The target is an ACT domain-containing protein from Burkholderiales, possibly just one domain of it: APERVLQTTWSADVLGGRGASVYPVDLMIEATDRQGLLRDISEVFAREKINVVGVKTQSRRTAAFMQFTVEVSNSAQVQRACTLLGEVSGVVRAGRKA

The starting binder is a nanobody of 124 residues: EVQLVESGGGLVQPGGSLRLSCAASGRLSLIIAMGWYRQAPGKGRELVAGIVVIGGRTGYADSVKGRFTISRDNAKNTLYLQMNSLRPEDTAVYYCAFSKEFLDGGGSFEAEYWGQGTLVTVSS

Predicted complex (target, then binder):
């Protein structure tokens, strides 16, 4: 299908080299869709210095369902991020996937 | 529910420049990635340039690096492609594409919404 013409990622213009112990985690966010939702969520990750390496969003009526793949150093970082995400206007729940 | 309209294509001499525009309308709140693809006669579509909403990262095909620049104007919901130092091999129909998905590093950009395309012909 034309919508699935790519299997390769384009190369990022930012190169993150670090030895540190980061690992990927999937976060699920359910929210009421609105203008600025992704910006406000993005600002939480930026403030917490969490690198976002993947996003998938879906909508159903007024609801937004988002999966963020992020790089974290420990579980406390994940719990803090989810707490802060839960405080974003419109967010119904935020938590680690599986 | 997302509509994309490209403009700015045309005939240009080698070495010349064009700026493509993509006006977007509809439900854009969950769009994560945006890009320009092109399709030359007899070839498949290829990603030329992309931009990710979160973090503002951009990426380019090797064949256009240093010559093309992707940018966006959030207030006007418009995506741009500035094409400089054009070559005959850049001749193609250029498509604007938006997606609710991106995956960095080893992932893919799966375009969900497409414009109708704008023809760029580079010929002397």
């Amino acid at each position: 299908a034309p919508e699935r013409v790519l299997q390769t990622t384009w190369s990022a213009d930012v190169l993150g080299g670090r030895g540190a112990s980061v690992y990927p985690v999937d976060l699920m966010i359910e929210a009421t869709d609105r203008q600025g939702l992704l910006r406000d969520i993005s600002e939480v990750f930026a403030r917490e210095k969490i690198n976002v390496v993947g996003v998938k969003t879906q909508s159903r009526r007024t609801a937004a369902f988002m999966q963020f793949t992020v790089e974290v150093s420990n579980s406390a970082q994940v719990q803090r991020a989810c707490t802060l995400l839960g405080e974003v206007s419109g967010v119904v729940r935020a938590g680690r996937k599986a | 529910e997302v509509q994309l309209v490209e403009s700015g294509g045309g005939l240009v001499q080698p070495g010349g420049s064009l700026r493509l525009s993509c006006a977007a309308s509809g439900r854009l709140s969950l769009i994560i990635a945006m890009g320009w693809y092109r399709q030359a006669p007899g070839k498949g579509r290829e990603l030329v340039a992309g931009i990710v909403v979160i973090g503002g990262r951009t990426g380019y095909a090797d064949s256009v690096k240093g010559r093309f620049t992707i940018s966006r104007d959030n207030a006007k919901n418009t995506l741009y492609l500035q094409m400089n130092s054009l070559r005959p091999e850049d001749t193609a129909v250029y498509y604007c594409a938006f997606s609710k998905e991106f995956l960095d590093g080893g992932g893919s950009f799966e375009a969900e919404y497409w414009g109708q395309g704008t023809l760029v012909t580079v010929s002397s």

The site centers on a target strand running from V53 to S59. Around it lie a helix bearing L38, S42 and A46, loops bearing D33 and N51, and an N-terminal stretch that includes W10. At the start, the binder's CDR3 pairs backbone to backbone with the strand, CDR1 sits by the target's D33, L38 and T57, and CDR2 reaches from its W10 to the helix.

All structures and outcomes here are computed, so experiments could tell a different story about binding. Residues are numbered sequentially along each chain, without an antibody numbering scheme. Every replacement is in the binder, and each mutant is built on and compared with the baseline, the best design so far.

D104N, in CDR3, is about as good a predicted binder as the starting design. The aspartate packs against the target's V53 and shares a backbone hydrogen bond with it. Asparagine hardly reaches V53, but the binder's neighboring G105 picks up a backbone bond to it, which may compensate.

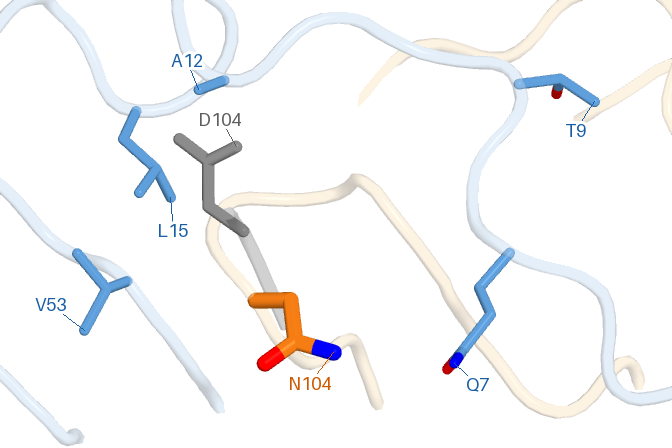
D104N near the target's V53, Q7 and T9, with the old side chain in gray, the new one in orange and target residues in blue. Dashes in these pictures mark polar contacts in a single prediction; only those that persist from model to model count as bonds in the text.

L30S+F102A is a far poorer predicted binder. In CDR1, L30 nestles among the target's D33, L38, T57, S59 and A64, while in CDR3, F102 lies along the target strand from V53 to V55. With both shortened, no reliable binding pose emerges. Lost hydrophobic packing is a likely cause, though the pair cannot tell us which replacement matters more.

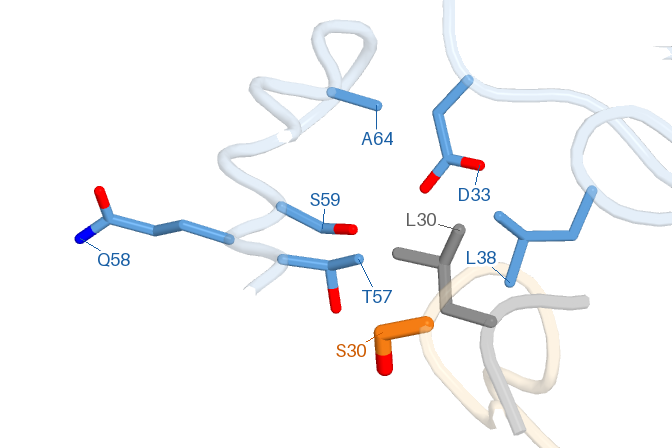
L30S with the target's D33, L38, T57, S59 and A64.

With G50E+G59W, predicted binding is essentially unchanged. Both CDR2 glycines only graze the target's W10, and neither larger side chain finds a lasting contact. The binder shifts position and its V52 loses its packing on W10, so the added bulk brings no evident benefit.

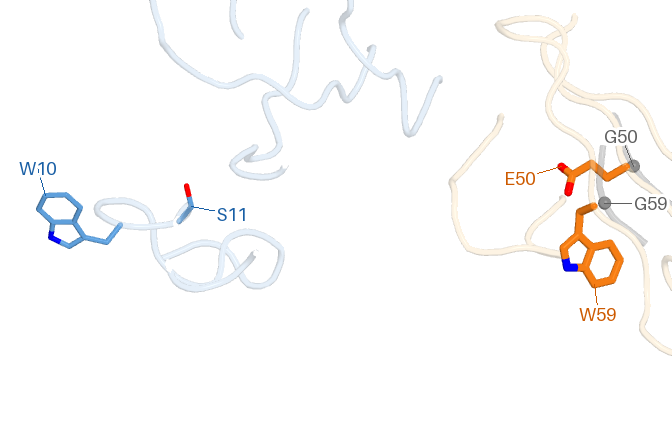
G50E+G59W with the target's W10 and S11.

T58S makes neither a better nor a poorer predicted binder. This CDR2 threonine brushes the target's W10 and S11, and serine brushes W10 and D13. The missing methyl group appears to have little work to do at this edge of the site.

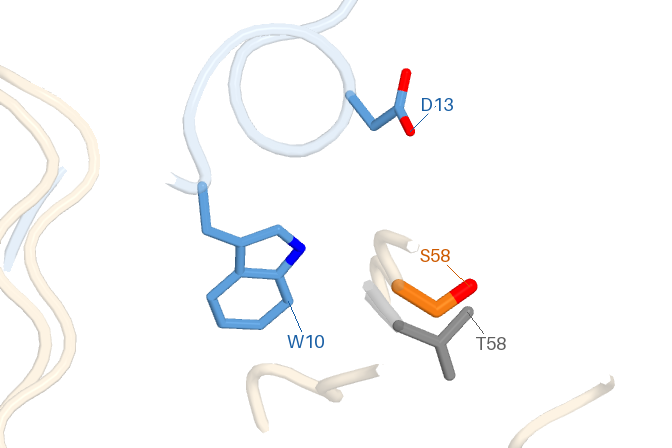
T58S with the target's W10 and D13.

G59F+G107Q also comes out level with the baseline in predicted binding. The glycines, in CDR2 and CDR3, lie just within reach of the target's W10 and T8 respectively, and neither new side chain holds a contact. As in the mutant with tryptophan at 59, the pose moves and the binder's V52 comes off W10.

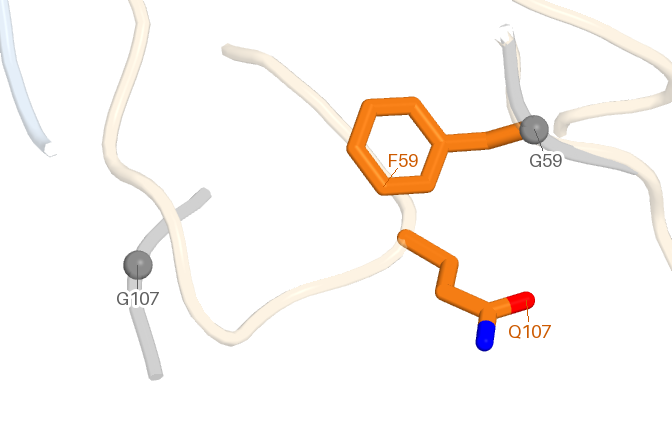
G59F+G107Q, with the old binder laid onto the new pose and no target residue close enough to draw.

L30Y gives a much poorer predicted binder. Leucine fits into the patch formed by the target's D33, L38, T57, S59 and A64, and its backbone hydrogen-bonds to T57. With tyrosine there is no dependable pose at all. The long, rigid ring probably cannot fit the same space, and this time position 30 alone is responsible.

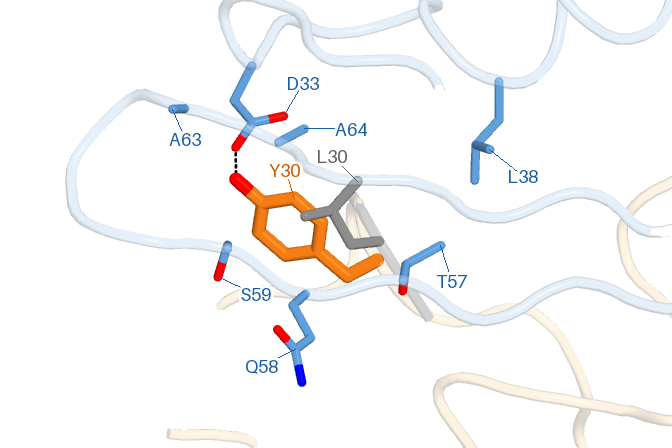
L30Y among the target's D33, L38, T57, S59 and A64.

The CDR2 mutant I54A is a poorer predicted binder. Isoleucine packs against the target's S42, V52 and F68, where helix meets sheet, while alanine retains only a faint touch on S42. The binder's I32 also loses its packing on the target's L38 and T57. A large hydrophobic side chain here seems both to fill space and to help seat CDR1.

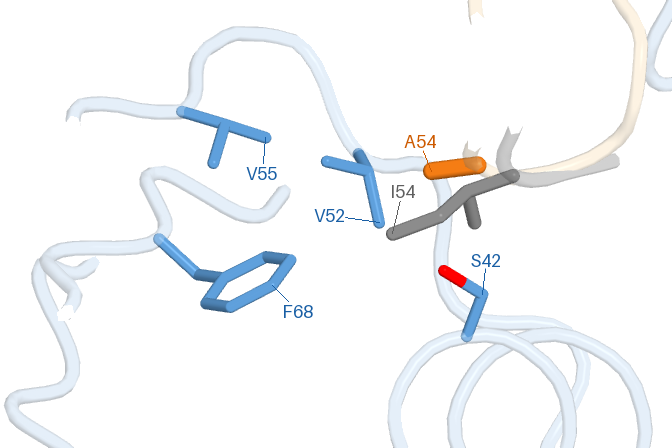
I54A with the target's S42, V52, V55 and F68.

E101L, in CDR3, leaves predicted binding about where it was. Glutamate and leucine both pack against the target's K56, which suggests that the negative charge is dispensable. Nearby, the binder's F102 trades contact with the target's G54 for W10, and its K100 loses one backbone hydrogen bond to the target's T57.

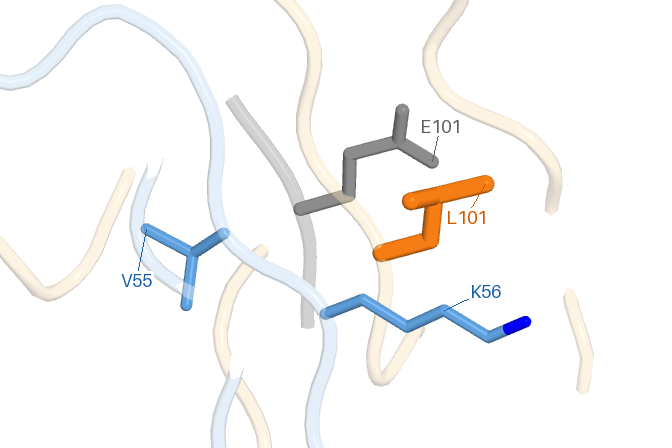
E101L beside the target's V55 and K56.

L103R is a better predicted binder and becomes the baseline. Leucine and arginine at this CDR3 position both merely skim the target's V53 and G54, and the only other change is that the binder's F102 stops packing on G54. The contacts do not explain the gain.

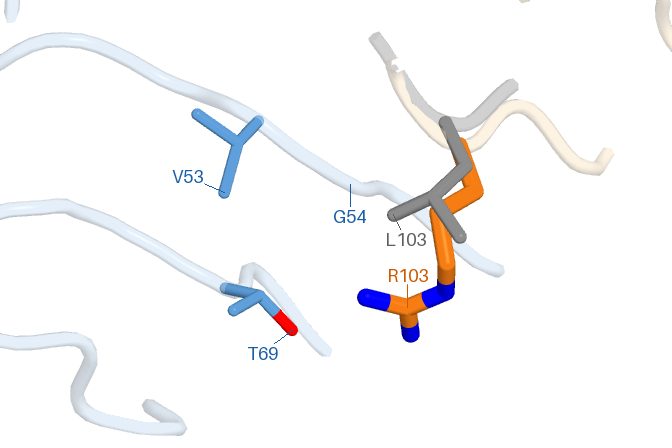
L103R near the target's V53, G54 and T69, with the old binder laid onto the new pose.

F102W, added to L103R, makes a better predicted binder again and is carried forward. In the baseline, the phenylalanine's only steady contact is a backbone hydrogen bond with the target's V55. Tryptophan keeps that bond and packs on the target's W10, V52, V53 and G54, while the binder's R57 gains a hydrogen bond to the target's N51. The broader ring plausibly helps by covering the largely nonpolar surface between the strand and W10.

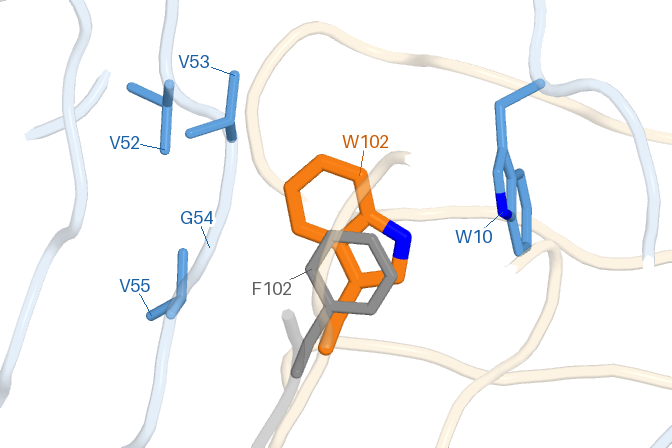
F102W with the target's W10 and residues V52 to V55.

Predicted binding holds steady with G106I. Neither glycine nor isoleucine at this CDR3 position stays in contact with the target, so the added hydrophobic surface has no partner to pack against.

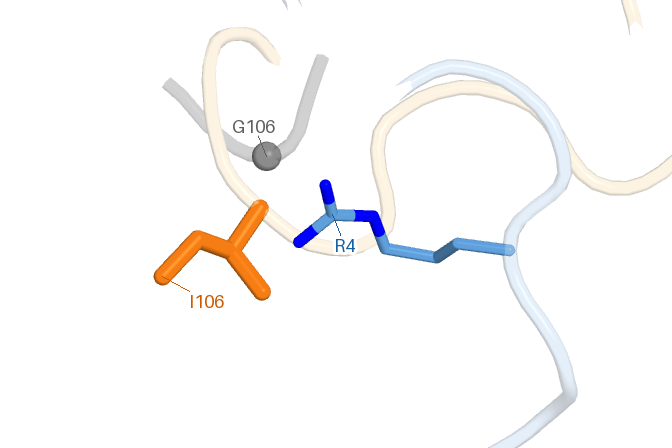
G106I with the target's R4.

G106S is likewise an equally good predicted binder. Serine manages a glancing contact with the target's V5, where glycine had none. Since small polar and bulky nonpolar side chains fare alike, position 106 appears to contribute little.

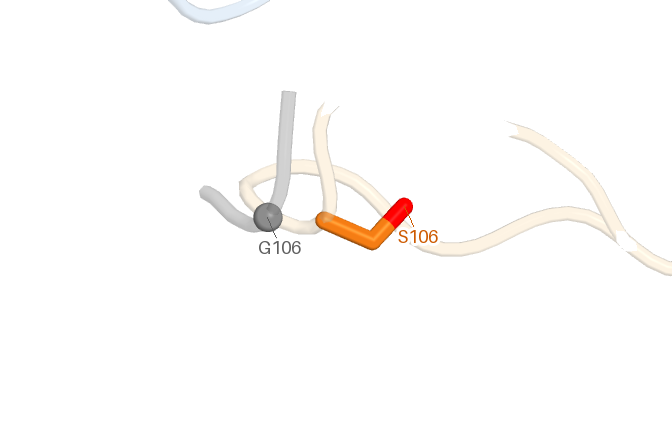
G106S, with no target residue close enough to draw.

For F109Y, the predicted binder is no better and no poorer. This CDR3 phenylalanine packed on the target's W10 in the starting design but has no regular contact in the current baseline. The pose shifts and tyrosine just reaches the target's E3, without a hydrogen bond for its new hydroxyl group.

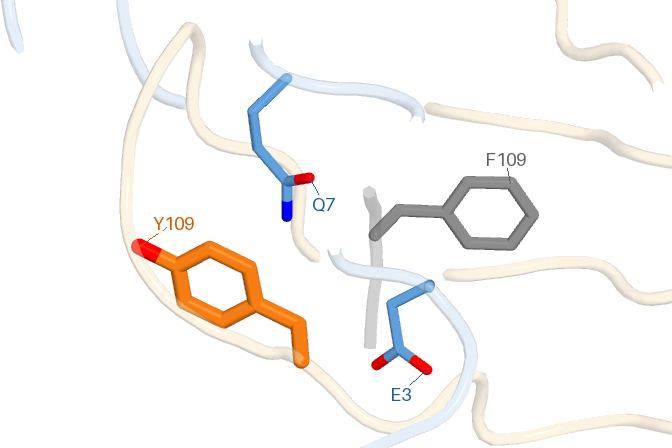
F109Y near the target's E3 and Q7, with the old binder laid onto the new pose.

G55I, in CDR2, roughly matches the baseline as a predicted binder. A light touch on the target's S42 becomes a light touch on its V52. The binder's I54 packs on the target's L38 in place of V52, and hydrogen bonds from the binder's R27 and R57 to the target's S59 and N51 disappear. Those bonds can evidently be lost at little net cost.

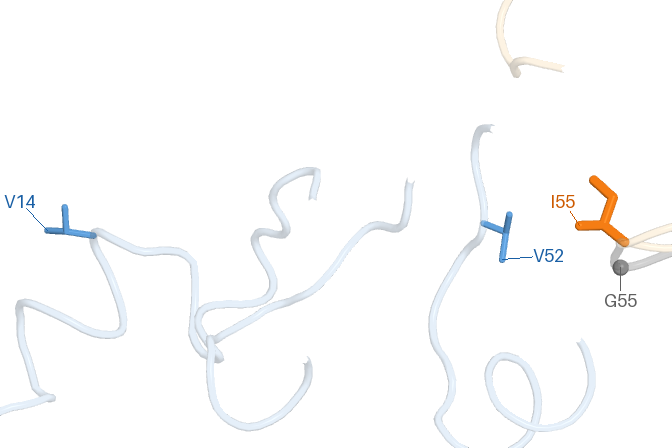
G55I with the target's V14 and V52.

G107N produces no real change in predicted binding. Glycine has no stable contact here, asparagine only skims the target's V5, and the binder's R27 loses its hydrogen bond to the target's S59. Like its neighbor at 106, this CDR3 position seems peripheral.

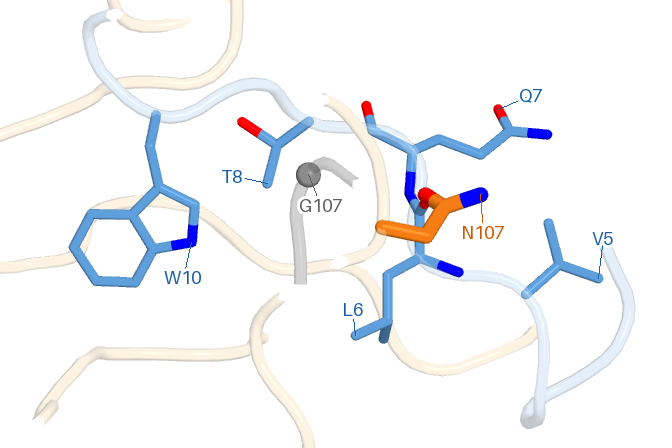
G107N alongside the target's V5 to T8 and W10.

G55E+G59L is a better predicted binder and joins L103R and F102W in the baseline. Two CDR2 glycines that scarcely met the target now pack against it, E55 on the helix at A46 and L59 on W10. As the pose shifts, the binder's V53 gains the target's L38, and its I54 and W102 both gain the target's V55. In exchange, I54 leaves the target's S42 and F68, and the binder's I32 leaves the target's T57.

Leucine may suit W10 better than the aromatic rings tried at 59, and glutamate forms no salt bridge, so its contribution may be packing. Neither replacement is tested alone, however, and the gain belongs to the pair.

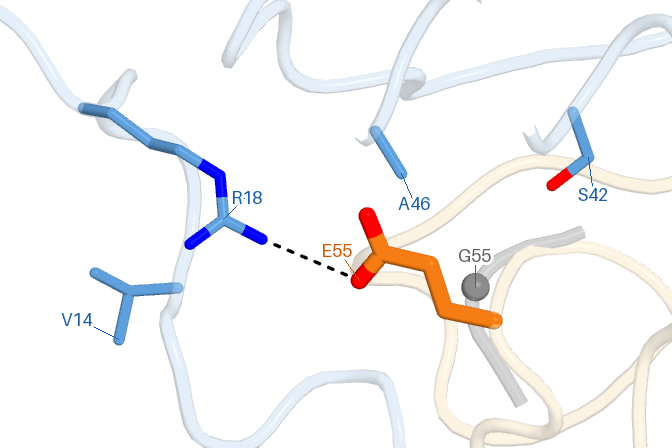
G55E with the target's V14, R18, S42 and A46.

L30N is a far poorer predicted binder. The baseline leucine packs on the target's D33, T57, Q58, S59 and A64. Asparagine keeps the backbone bond to T57 and adds a hydrogen bond to S59, but packs only on T57. The pose moves, and the binder's R27 loses its own bond to S59. Asparagine is close to leucine in size, so together with tyrosine it suggests that this patch needs nonpolar character as well as the right shape.

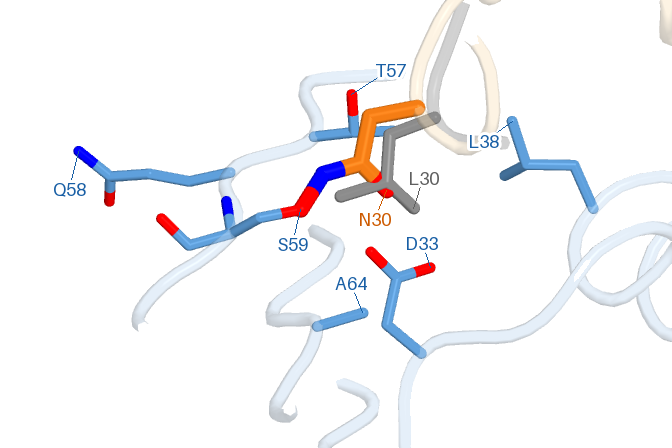
L30N among the target's D33, L38, T57, Q58, S59 and A64.

I31L+R57P yields a much poorer predicted binder. At 31, in CDR1, either side chain only grazes the target's L38. At 57, in CDR2, arginine packs on the target's W10 and hydrogen-bonds to its N51 and the backbone of its V52, and proline keeps none of this. Other contacts reshuffle, with the binder's L30 and V53 losing the target's Q58 and L38 respectively. Removing the arginine and constraining the backbone with proline is the likelier cause, but the two replacements are not separated.

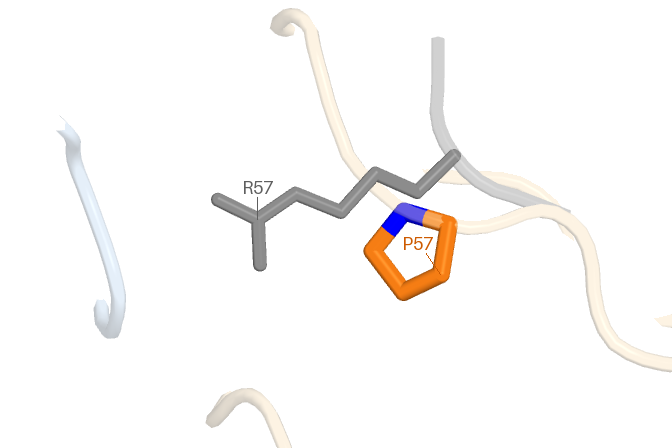
R57P, with the old binder laid onto the new pose and no target residue close enough to draw.

G50Y+V52L is on a par with the baseline as a predicted binder. In CDR2, G50 brushes the target's W10 and V52 packs on it, yet neither larger replacement keeps a steady contact. In the shifted pose, the binder's I54 regains the target's S42, while its I32 and W102 lose the target's L38 and V55 respectively. Packing on W10 from position 52 again looks expendable.

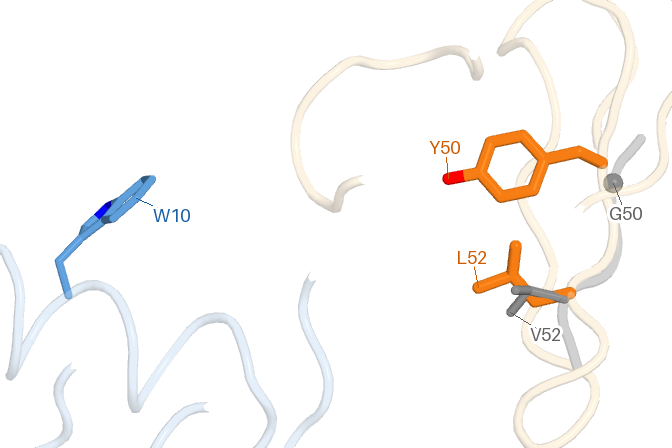
G50Y+V52L with the target's W10.

The best design overall carries G55E+G59L+F102W+L103R. It is a far better predicted binder than the starting nanobody, and its interface is modelled with confidence: EVQLVESGGGLVQPGGSLRLSCAASGRLSLIIAMGWYRQAPGKGRELVAGIVVIEGRTLYADSVKGRFTISRDNAKNTLYLQMNSLRPEDTAVYYCAFSKEWRDGGGSFEAEYWGQGTLVTVSS

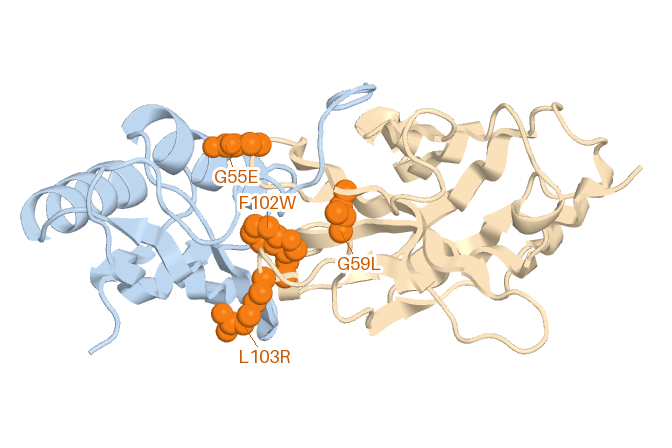
The whole final complex, with the target in pale blue, the binder in pale orange and side chains that differ from the start as orange spheres.

Against this target, the predictions favor a binder that pairs with the exposed strand and packs nonpolar side chains around it. Binder residues 100, 102 and 104 make backbone bonds to the target's T57, V55 and V53, and tryptophan is preferred at 102, where it also reaches the target's W10. In CDR1, position 30 calls for leucine against the target's T57, S59 and A64, with the binder's R27 and S29 providing polar partners for the target's D33.

In CDR2, the predictions favor a substantial hydrophobic side chain such as isoleucine at 54, and the combination of glutamate at 55 and leucine at 59, spanning the target's A46 and W10. Arginine at 57 is probably worth keeping for its contacts with the target's W10, N51 and V52. Arginine is also favored at 103, for reasons the contacts leave open.

The replacements to avoid are an aromatic or polar residue at 30, alanine at 54, and the pairs L30S+F102A and I31L+R57P. Those tried at binder positions 50, 52, 58, 101, 104, 106, 107 and 109 make little predicted difference, so extra bulk seems to offer nothing where it finds no target surface to rest on.